The target is LYR motif-containing protein 2 from Orbiculariae: MTASSKQTLTLTKFLLRSKTLKLYRDILRTIKRIPNKEHQAELKSWVRRDFENNKHLTNEDAIKYNLNRGKSFYEELLSSLNLAVS

The starting binder is a nanobody, numbered sequentially along its chain: QVQLVESGGGSVQAGGSLRLSCAASGQTSSIFAMGWFRQAPGKEREGVAALSSNGRNPYYADSVKGRFTVSLDNAKNTVYLQMNSLKPEDTALYYCAAAGRPPILRYSPARYDYWGQGTQVTVSA

Predicted starting complex, target first:
Amino acid sequence: MTASSKQTLTLTKFLLRSKTLKLYRDILRTIKRIPNKEHQAELKSWVRRDFENNKHLTNEDAIKYNLNRGKSFYEELLSSLNLAVS
Amino acid sequence: QVQLVESGGGSVQAGGSLRLSCAASGQTSSIFAMGWFRQAPGKEREGVAALSSNGRNPYYADSVKGRFTVSLDNAKNTVYLQMNSLKPEDTALYYCAAAGRPPILRYSPARYDYWGQGTQVTVSA
């Protein structure tokens, strides 16, 4: 029971970190769709720095907050690219 | 928390020049881009020029390209807008704005988190 509870909490943080990593990779891939290459490079650099600054978070609530912040950025990125294409 | 203070507005005859300044203070390390917007009476606020906080990658609206230059003082968090060959159509309230994360659309006011009070630019025929 106790060992199972610890494993569950550890697994939860692992899954949150895995989702965060996937999100950052998806964001970096999607940024490649930006036509202006200098602006694309600027955004890519910022996203990488933000990821590096936050990849070692250990508090579960902090990890969740960072993931939600990244999801919001990704939604904005997708919305902006769709407007530019239409 | 960032505060922006514009200066340098005024009246000038067509063909003249003005230089706007915008000083940022507070948590300025969180600024990733600064830009200039303008709003003429009865018109929507439009992006004029923008610059990354590292002083690179300028953006200009088509209507001001070749006439306006945006620049950053590397020692300060102060952005400038040099406005040359001014036209009556440039008459507007000019706002300084700053973004706490890189704006995906640099011309969109919705992507900027901090705003100054505005400085009036009036260009007489």

Every structure and outcome here comes from computational prediction, and none from an experiment.

Q: Is the binder edit I104L+Y107I+R111F good or bad for binding?

A: Bad, by prediction. These CDR3 edits reshape an aliphatic side chain and replace a tyrosine and a charged arginine with hydrophobic residues. Neither design is placed reliably on the target, so contacts cannot explain the difference. The start remains the baseline.

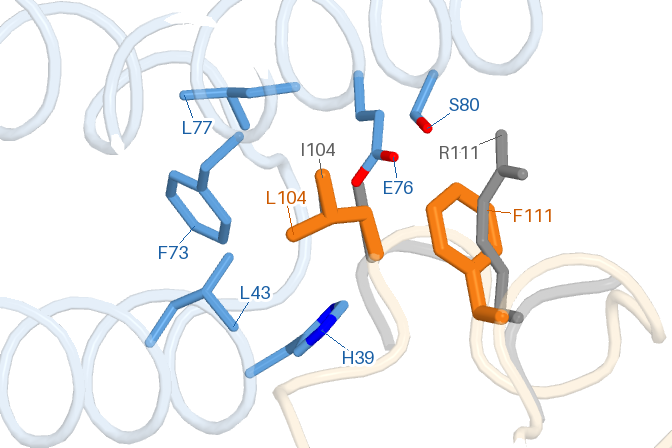
I104L+R111F near target L43, F73, E76 and L77, with old side chains gray, new ones orange and target residues blue. Here and below, any dashes link polar atoms that lie close in one sampled model; the description keeps to bonds found in a majority of the models.

Q: Is the N54S+N57S+L105R variant predicted to bind more tightly than the baseline?

A: Yes, and it becomes the baseline. A defined binding mode appears. In CDR2, S54 hydrogen-bonds to target E42, while S57 rests against target E38 and hydrogen-bonds to target N36 and the H39 backbone. In CDR3, R105 lies along target S79 and S80, hydrogen-bonding to S79. Short hydroxyls and a long polar arginine plausibly suit these polar patches, though no edit can be credited alone.

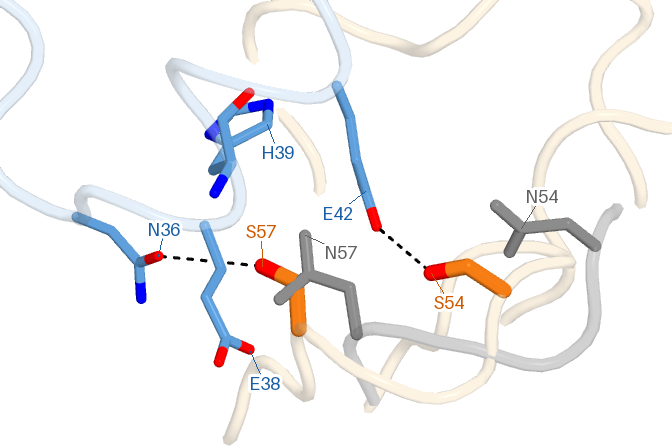
N54S+N57S beside target N36, E38, H39 and E42.

Q: Would R101S be a gain or a loss for binding?

A: A predicted loss, so the baseline stays. R101 in CDR3 lies against target W46 and F73 and forms a salt bridge with target E76. With serine, the binder's placement becomes uncertain, probably because a short, neutral side chain can neither cover the rings nor pair with the acid.

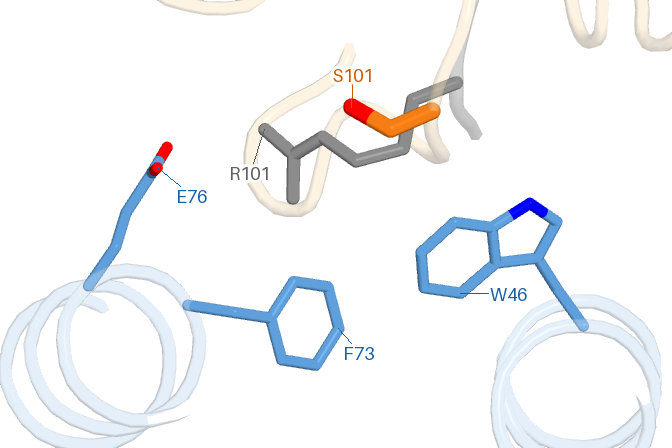
R101S with target W46, F73 and E76.

Q: Good or bad for binding: I104N+R111I?

A: Very bad, in the model. In the baseline's CDR3, I104 nestles among target L43, F73, E76 and L77, and R111 makes a salt bridge with target E76. The variant has no dependable pose. A polar amide in a greasy patch and a hydrocarbon beside an acid both look like mismatches, but this step does not separate them.

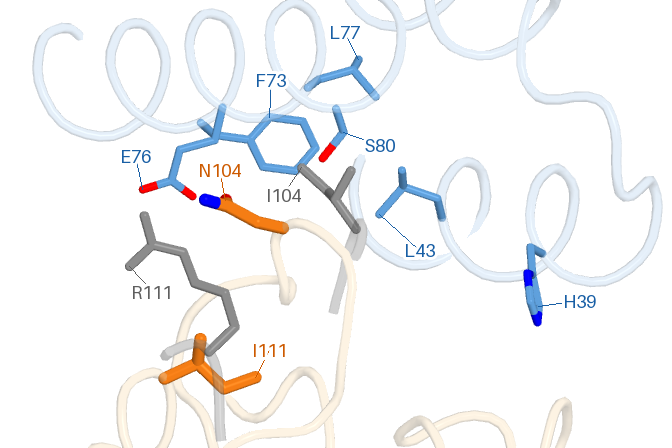
I104N+R111I among target L43, F73, E76 and L77.

Q: Does F32Y+S54Y+R105F bind the target more tightly than the baseline?

A: No; predicted binding is far weaker. Beforehand, F32 in CDR1 contacts target W46, binder S54 hydrogen-bonds to target E42, and binder R105 to target S79. Afterward, no clear arrangement emerges. Tyrosine may be too bulky at 54, and a phenylalanine side chain at 105 cannot donate arginine's hydrogen bonds.

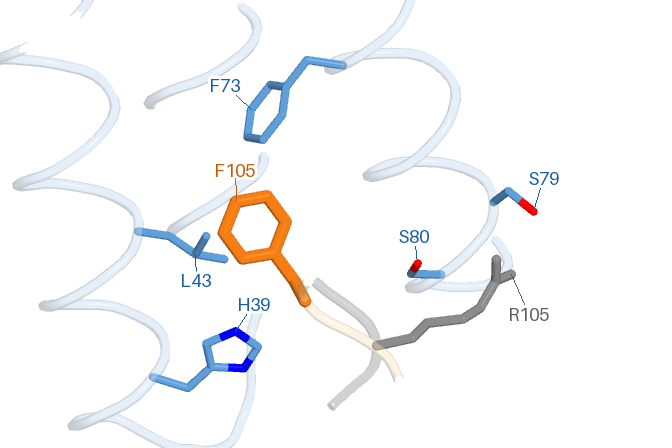
R105F with target H39, L43, F73, S79 and S80.

Q: Would R105H be a gain or a loss?

A: A computed loss. The arginine's packing and hydrogen bonding around target S79 and S80 give way to an unsettled pose. Histidine can hydrogen-bond too, but it is shorter and mostly neutral, which suggests that this CDR3 position benefits from arginine's reach or charge.

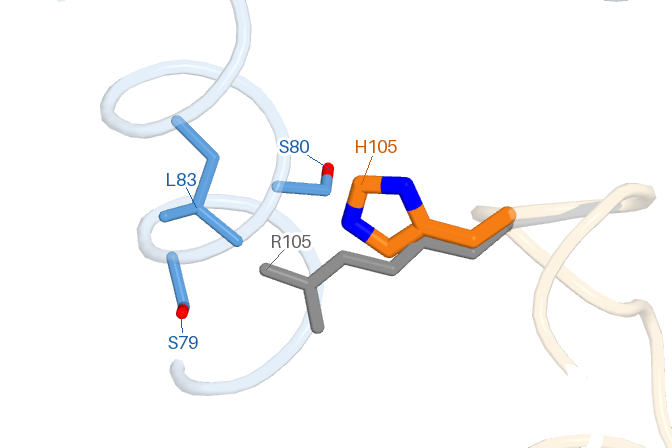
R105H near target S79, S80 and L83.

Q: Is S52G good or bad for binding?

A: Very good, by prediction, and it joins the baseline. S52 in CDR2 hydrogen-bonds to target E42, whereas glycine only grazes it, and binder R105 also stops packing against target S79. Those losses do not explain the gain. Perhaps removing the side chain lets the loop settle differently: binder S57 now hydrogen-bonds to target E42.

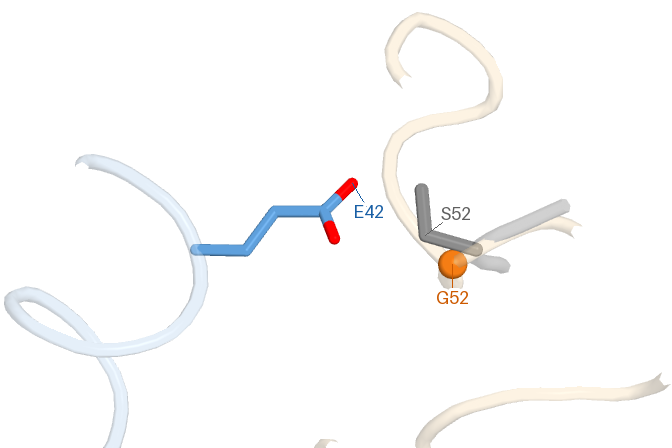
S52G beside target E42.

Q: Does the F32Y+S57R+R111H variant hold the target more tightly than the baseline?

A: No; modelled binding is much weaker. In the baseline, binder F32 meets target W46, S57 sits against target E38 while bonding to E42, and binder R111 pairs with target E76. The variant cannot be placed with confidence. Arginine seems a natural partner for glutamates but may not fit where serine does, and histidine at 111 probably gives up the salt bridge.

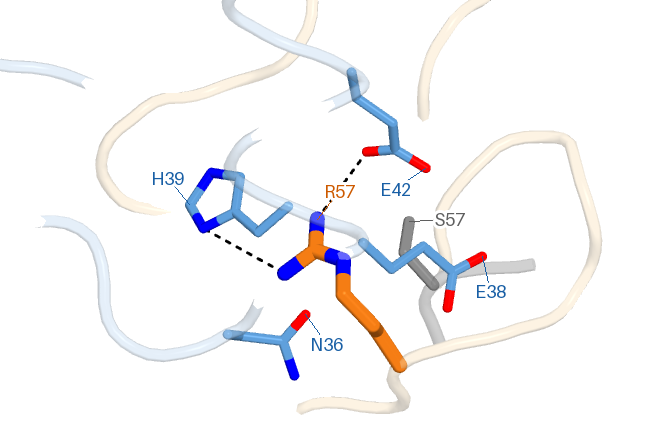
S57R with target N36, E38, H39 and E42.

Q: Gain or loss for binding: R56L+R101K+R106Y?

A: A large predicted loss. R56 in CDR2 only brushes target E38, while in CDR3, R106 leans on target H39 and R101 spans target W46, F73 and E76. With these arginines replaced, the pose is unresolved. Lysine keeps the charge at 101 but lacks the flat guanidinium group that suits aromatic rings, although either other edit could be responsible.

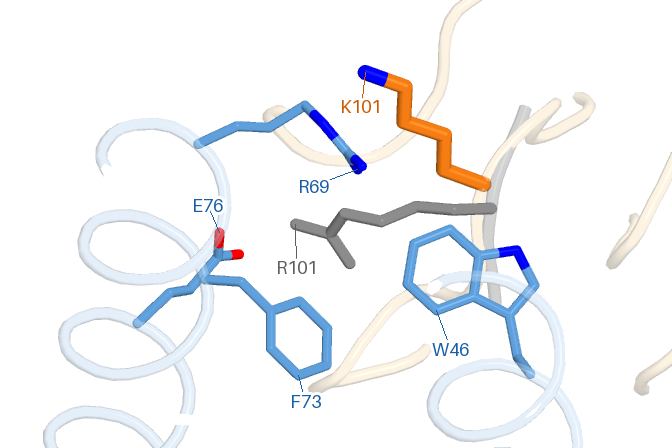
R101K near target W46, R69, F73 and E76.

Q: Good or bad for binding: F32Y+P103M+R111K?

A: Very bad, as computed. The baseline has F32 on target W46, the backbone of CDR3's P103 hydrogen-bonded to target H39, and R111 paired with target E76. The variant finds no convincing position. Losing proline may loosen the loop that presents that backbone, and lysine may not reproduce arginine's salt-bridge geometry.

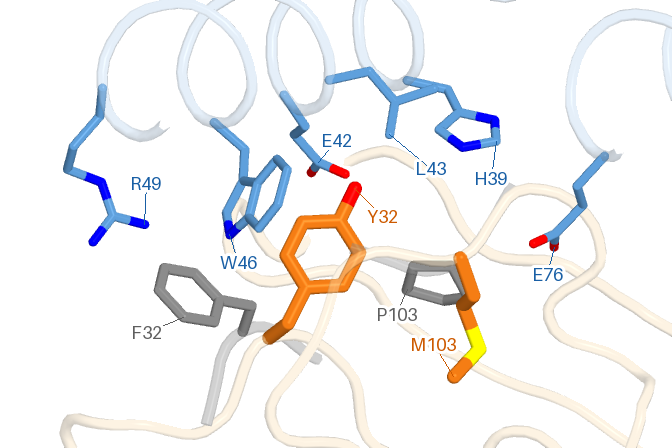
F32Y+P103M with target H39, E42, L43, W46 and R49.

Q: Does F32I bind more tightly than the baseline?

A: No; binding is expected to be far weaker. This CDR1 position packs against target W46 both before and after, so simply keeping the contact is not enough. A flat aromatic ring probably fits the tryptophan better than a smaller, branched side chain does.

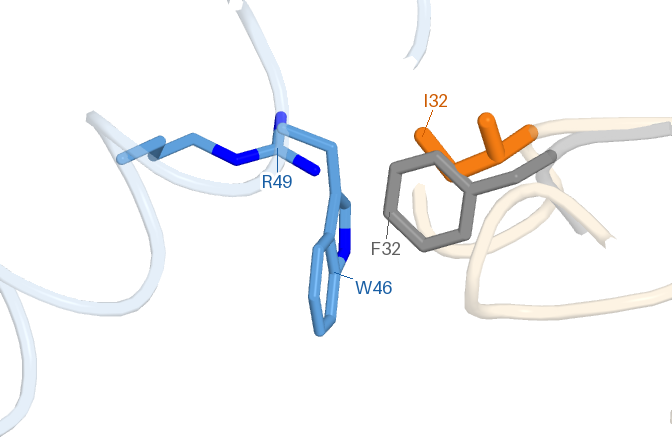
F32I beside target W46 and R49.

Q: Would R101Y be a gain or a loss for binding?

A: A large loss, in the prediction. Tyrosine might seem suited to target W46 and F73, but it cannot replace arginine's salt bridge to target E76, and the binder loses its defined placement. Taken with the serine and lysine variants, this suggests that position 101 needs positive charge and a long, flat-ended side chain together.

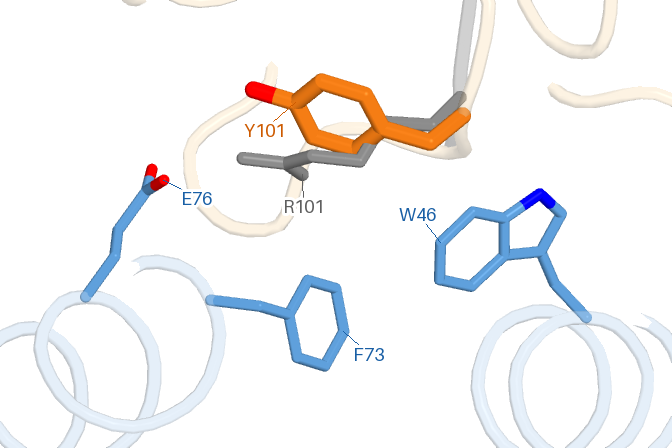
R101Y with target W46, F73 and E76.

Q: Is F32L+R56Q+R106K good or bad for binding?

A: Very bad, according to the model. The original residues touch target W46, E38 (lightly) and H39, respectively, while the variant's pose is too uncertain to read. Leucine removes the ring at 32, as isoleucine does, which makes it a plausible cause, but losing the arginines may also matter.

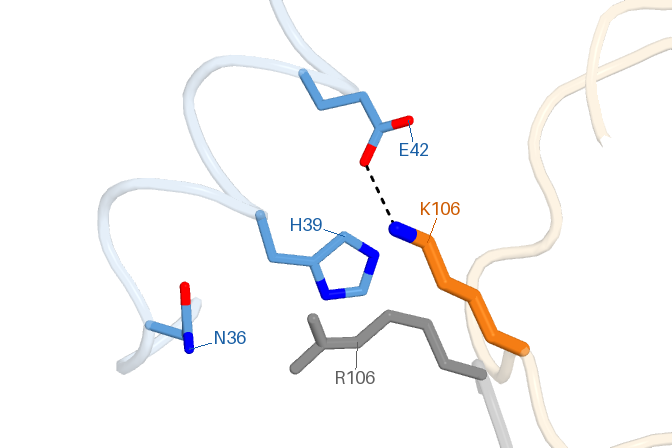
R106K near target N36, H39 and E42.

Q: Is the S53Q+S108D variant predicted to bind more tightly than the baseline?

A: Yes, and both edits are carried forward. Neither serine has a consistent target contact. Afterward, Q53 in CDR2 just skims target E42, and D108 in CDR3 still has no steady partner. Elsewhere, the binder's S54 backbone gains a hydrogen bond to target E42, R56 settles against target E38, and R105 again packs against target S79. The benefit may therefore be indirect, through loop shape.

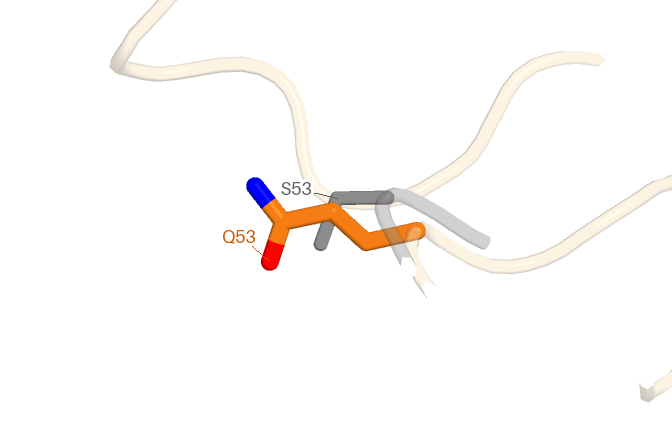
S53Q, with no target residue close enough to be drawn.

Q: Would F32Y+Q53S+A110S be a gain or a loss?

A: Neither; predicted binding is essentially unchanged, and the baseline stays. Y32 keeps the contact with target W46 and adds packing and a hydrogen bond to target R49. Binder position 53 still skims target E42, and 110 in CDR3 has no steady contact either way. Unless these edits offset one another, tyrosine is tolerated at 32 and glutamine is dispensable at 53. The earlier losses involving F32Y may thus stem from its companion edits.

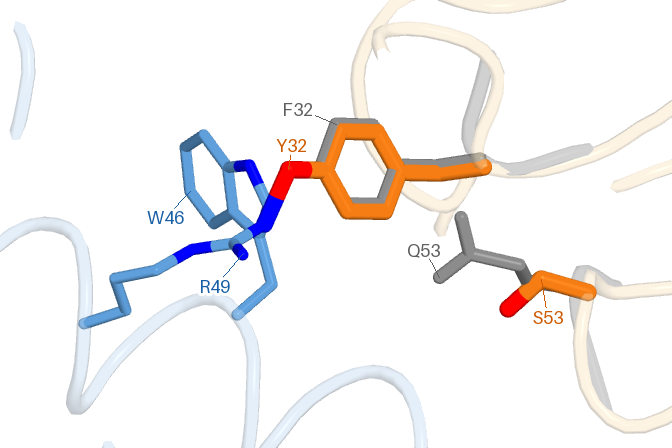
F32Y+Q53S with target W46 and R49.

Q: Good or bad for binding: G52H+P102S?

A: Very bad, by prediction. G52 in CDR2 makes only glancing contact with target E42, and P102 in CDR3 sits against target L43 and W46. The variant has no trustworthy placement. Histidine may crowd a spot where glycine outperforms even serine, while serine at 102 gives up proline's rigidity and nonpolar surface. Either could account for the loss.

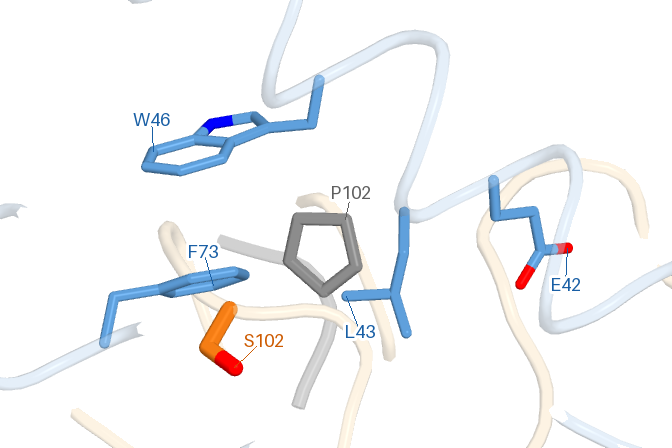
P102S, laid onto the earlier design's pose, with target E42, L43, W46 and F73.

The best design carries S52G+S53Q+N54S+N57S+L105R+S108D. It is predicted to bind far better than the start, with moderate confidence in its modelled interface: QVQLVESGGGSVQAGGSLRLSCAASGQTSSIFAMGWFRQAPGKEREGVAALGQSGRSPYYADSVKGRFTVSLDNAKNTVYLQMNSLKPEDTALYYCAAAGRPPIRRYDPARYDYWGQGTQVTVSA

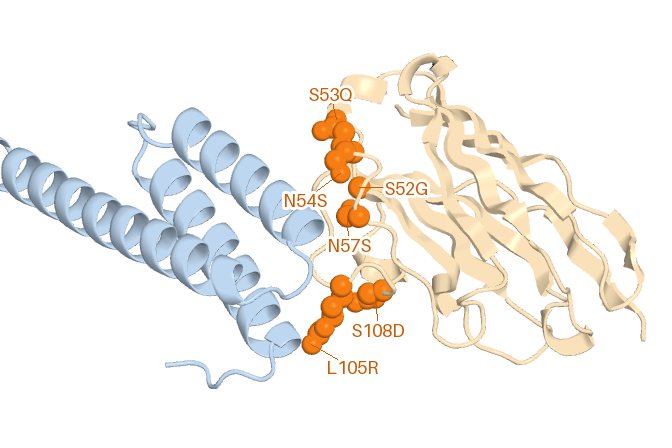
The whole final complex, with the target pale blue, the binder pale orange and side chains that differ from the start as orange spheres.

The predictions favor a binder whose CDR3 covers the target's helical patch of L43, W46, F73 and L77, with nonpolar residues at 102 and 104. They favor arginines around these: R101 against target W46, F73 and E76, R111 paired with target E76, and R105 reaching target S79 and S80. The binder's P103 backbone and R106 engage target H39. Single edits support the choices at 101 and 105, while the rest of this loop is tested only in combinations.

In CDR1, the predictions favor an aromatic ring at 32 against target W46. In CDR2, they favor glycine at 52 and small hydroxyl side chains at 54 and 57 facing target E42. They weigh against aliphatic replacements at 32, replacing the contacting CDR3 arginines and, less certainly, adding bulk at 52, 54 or 57, making 104 polar or removing the prolines at 102 and 103.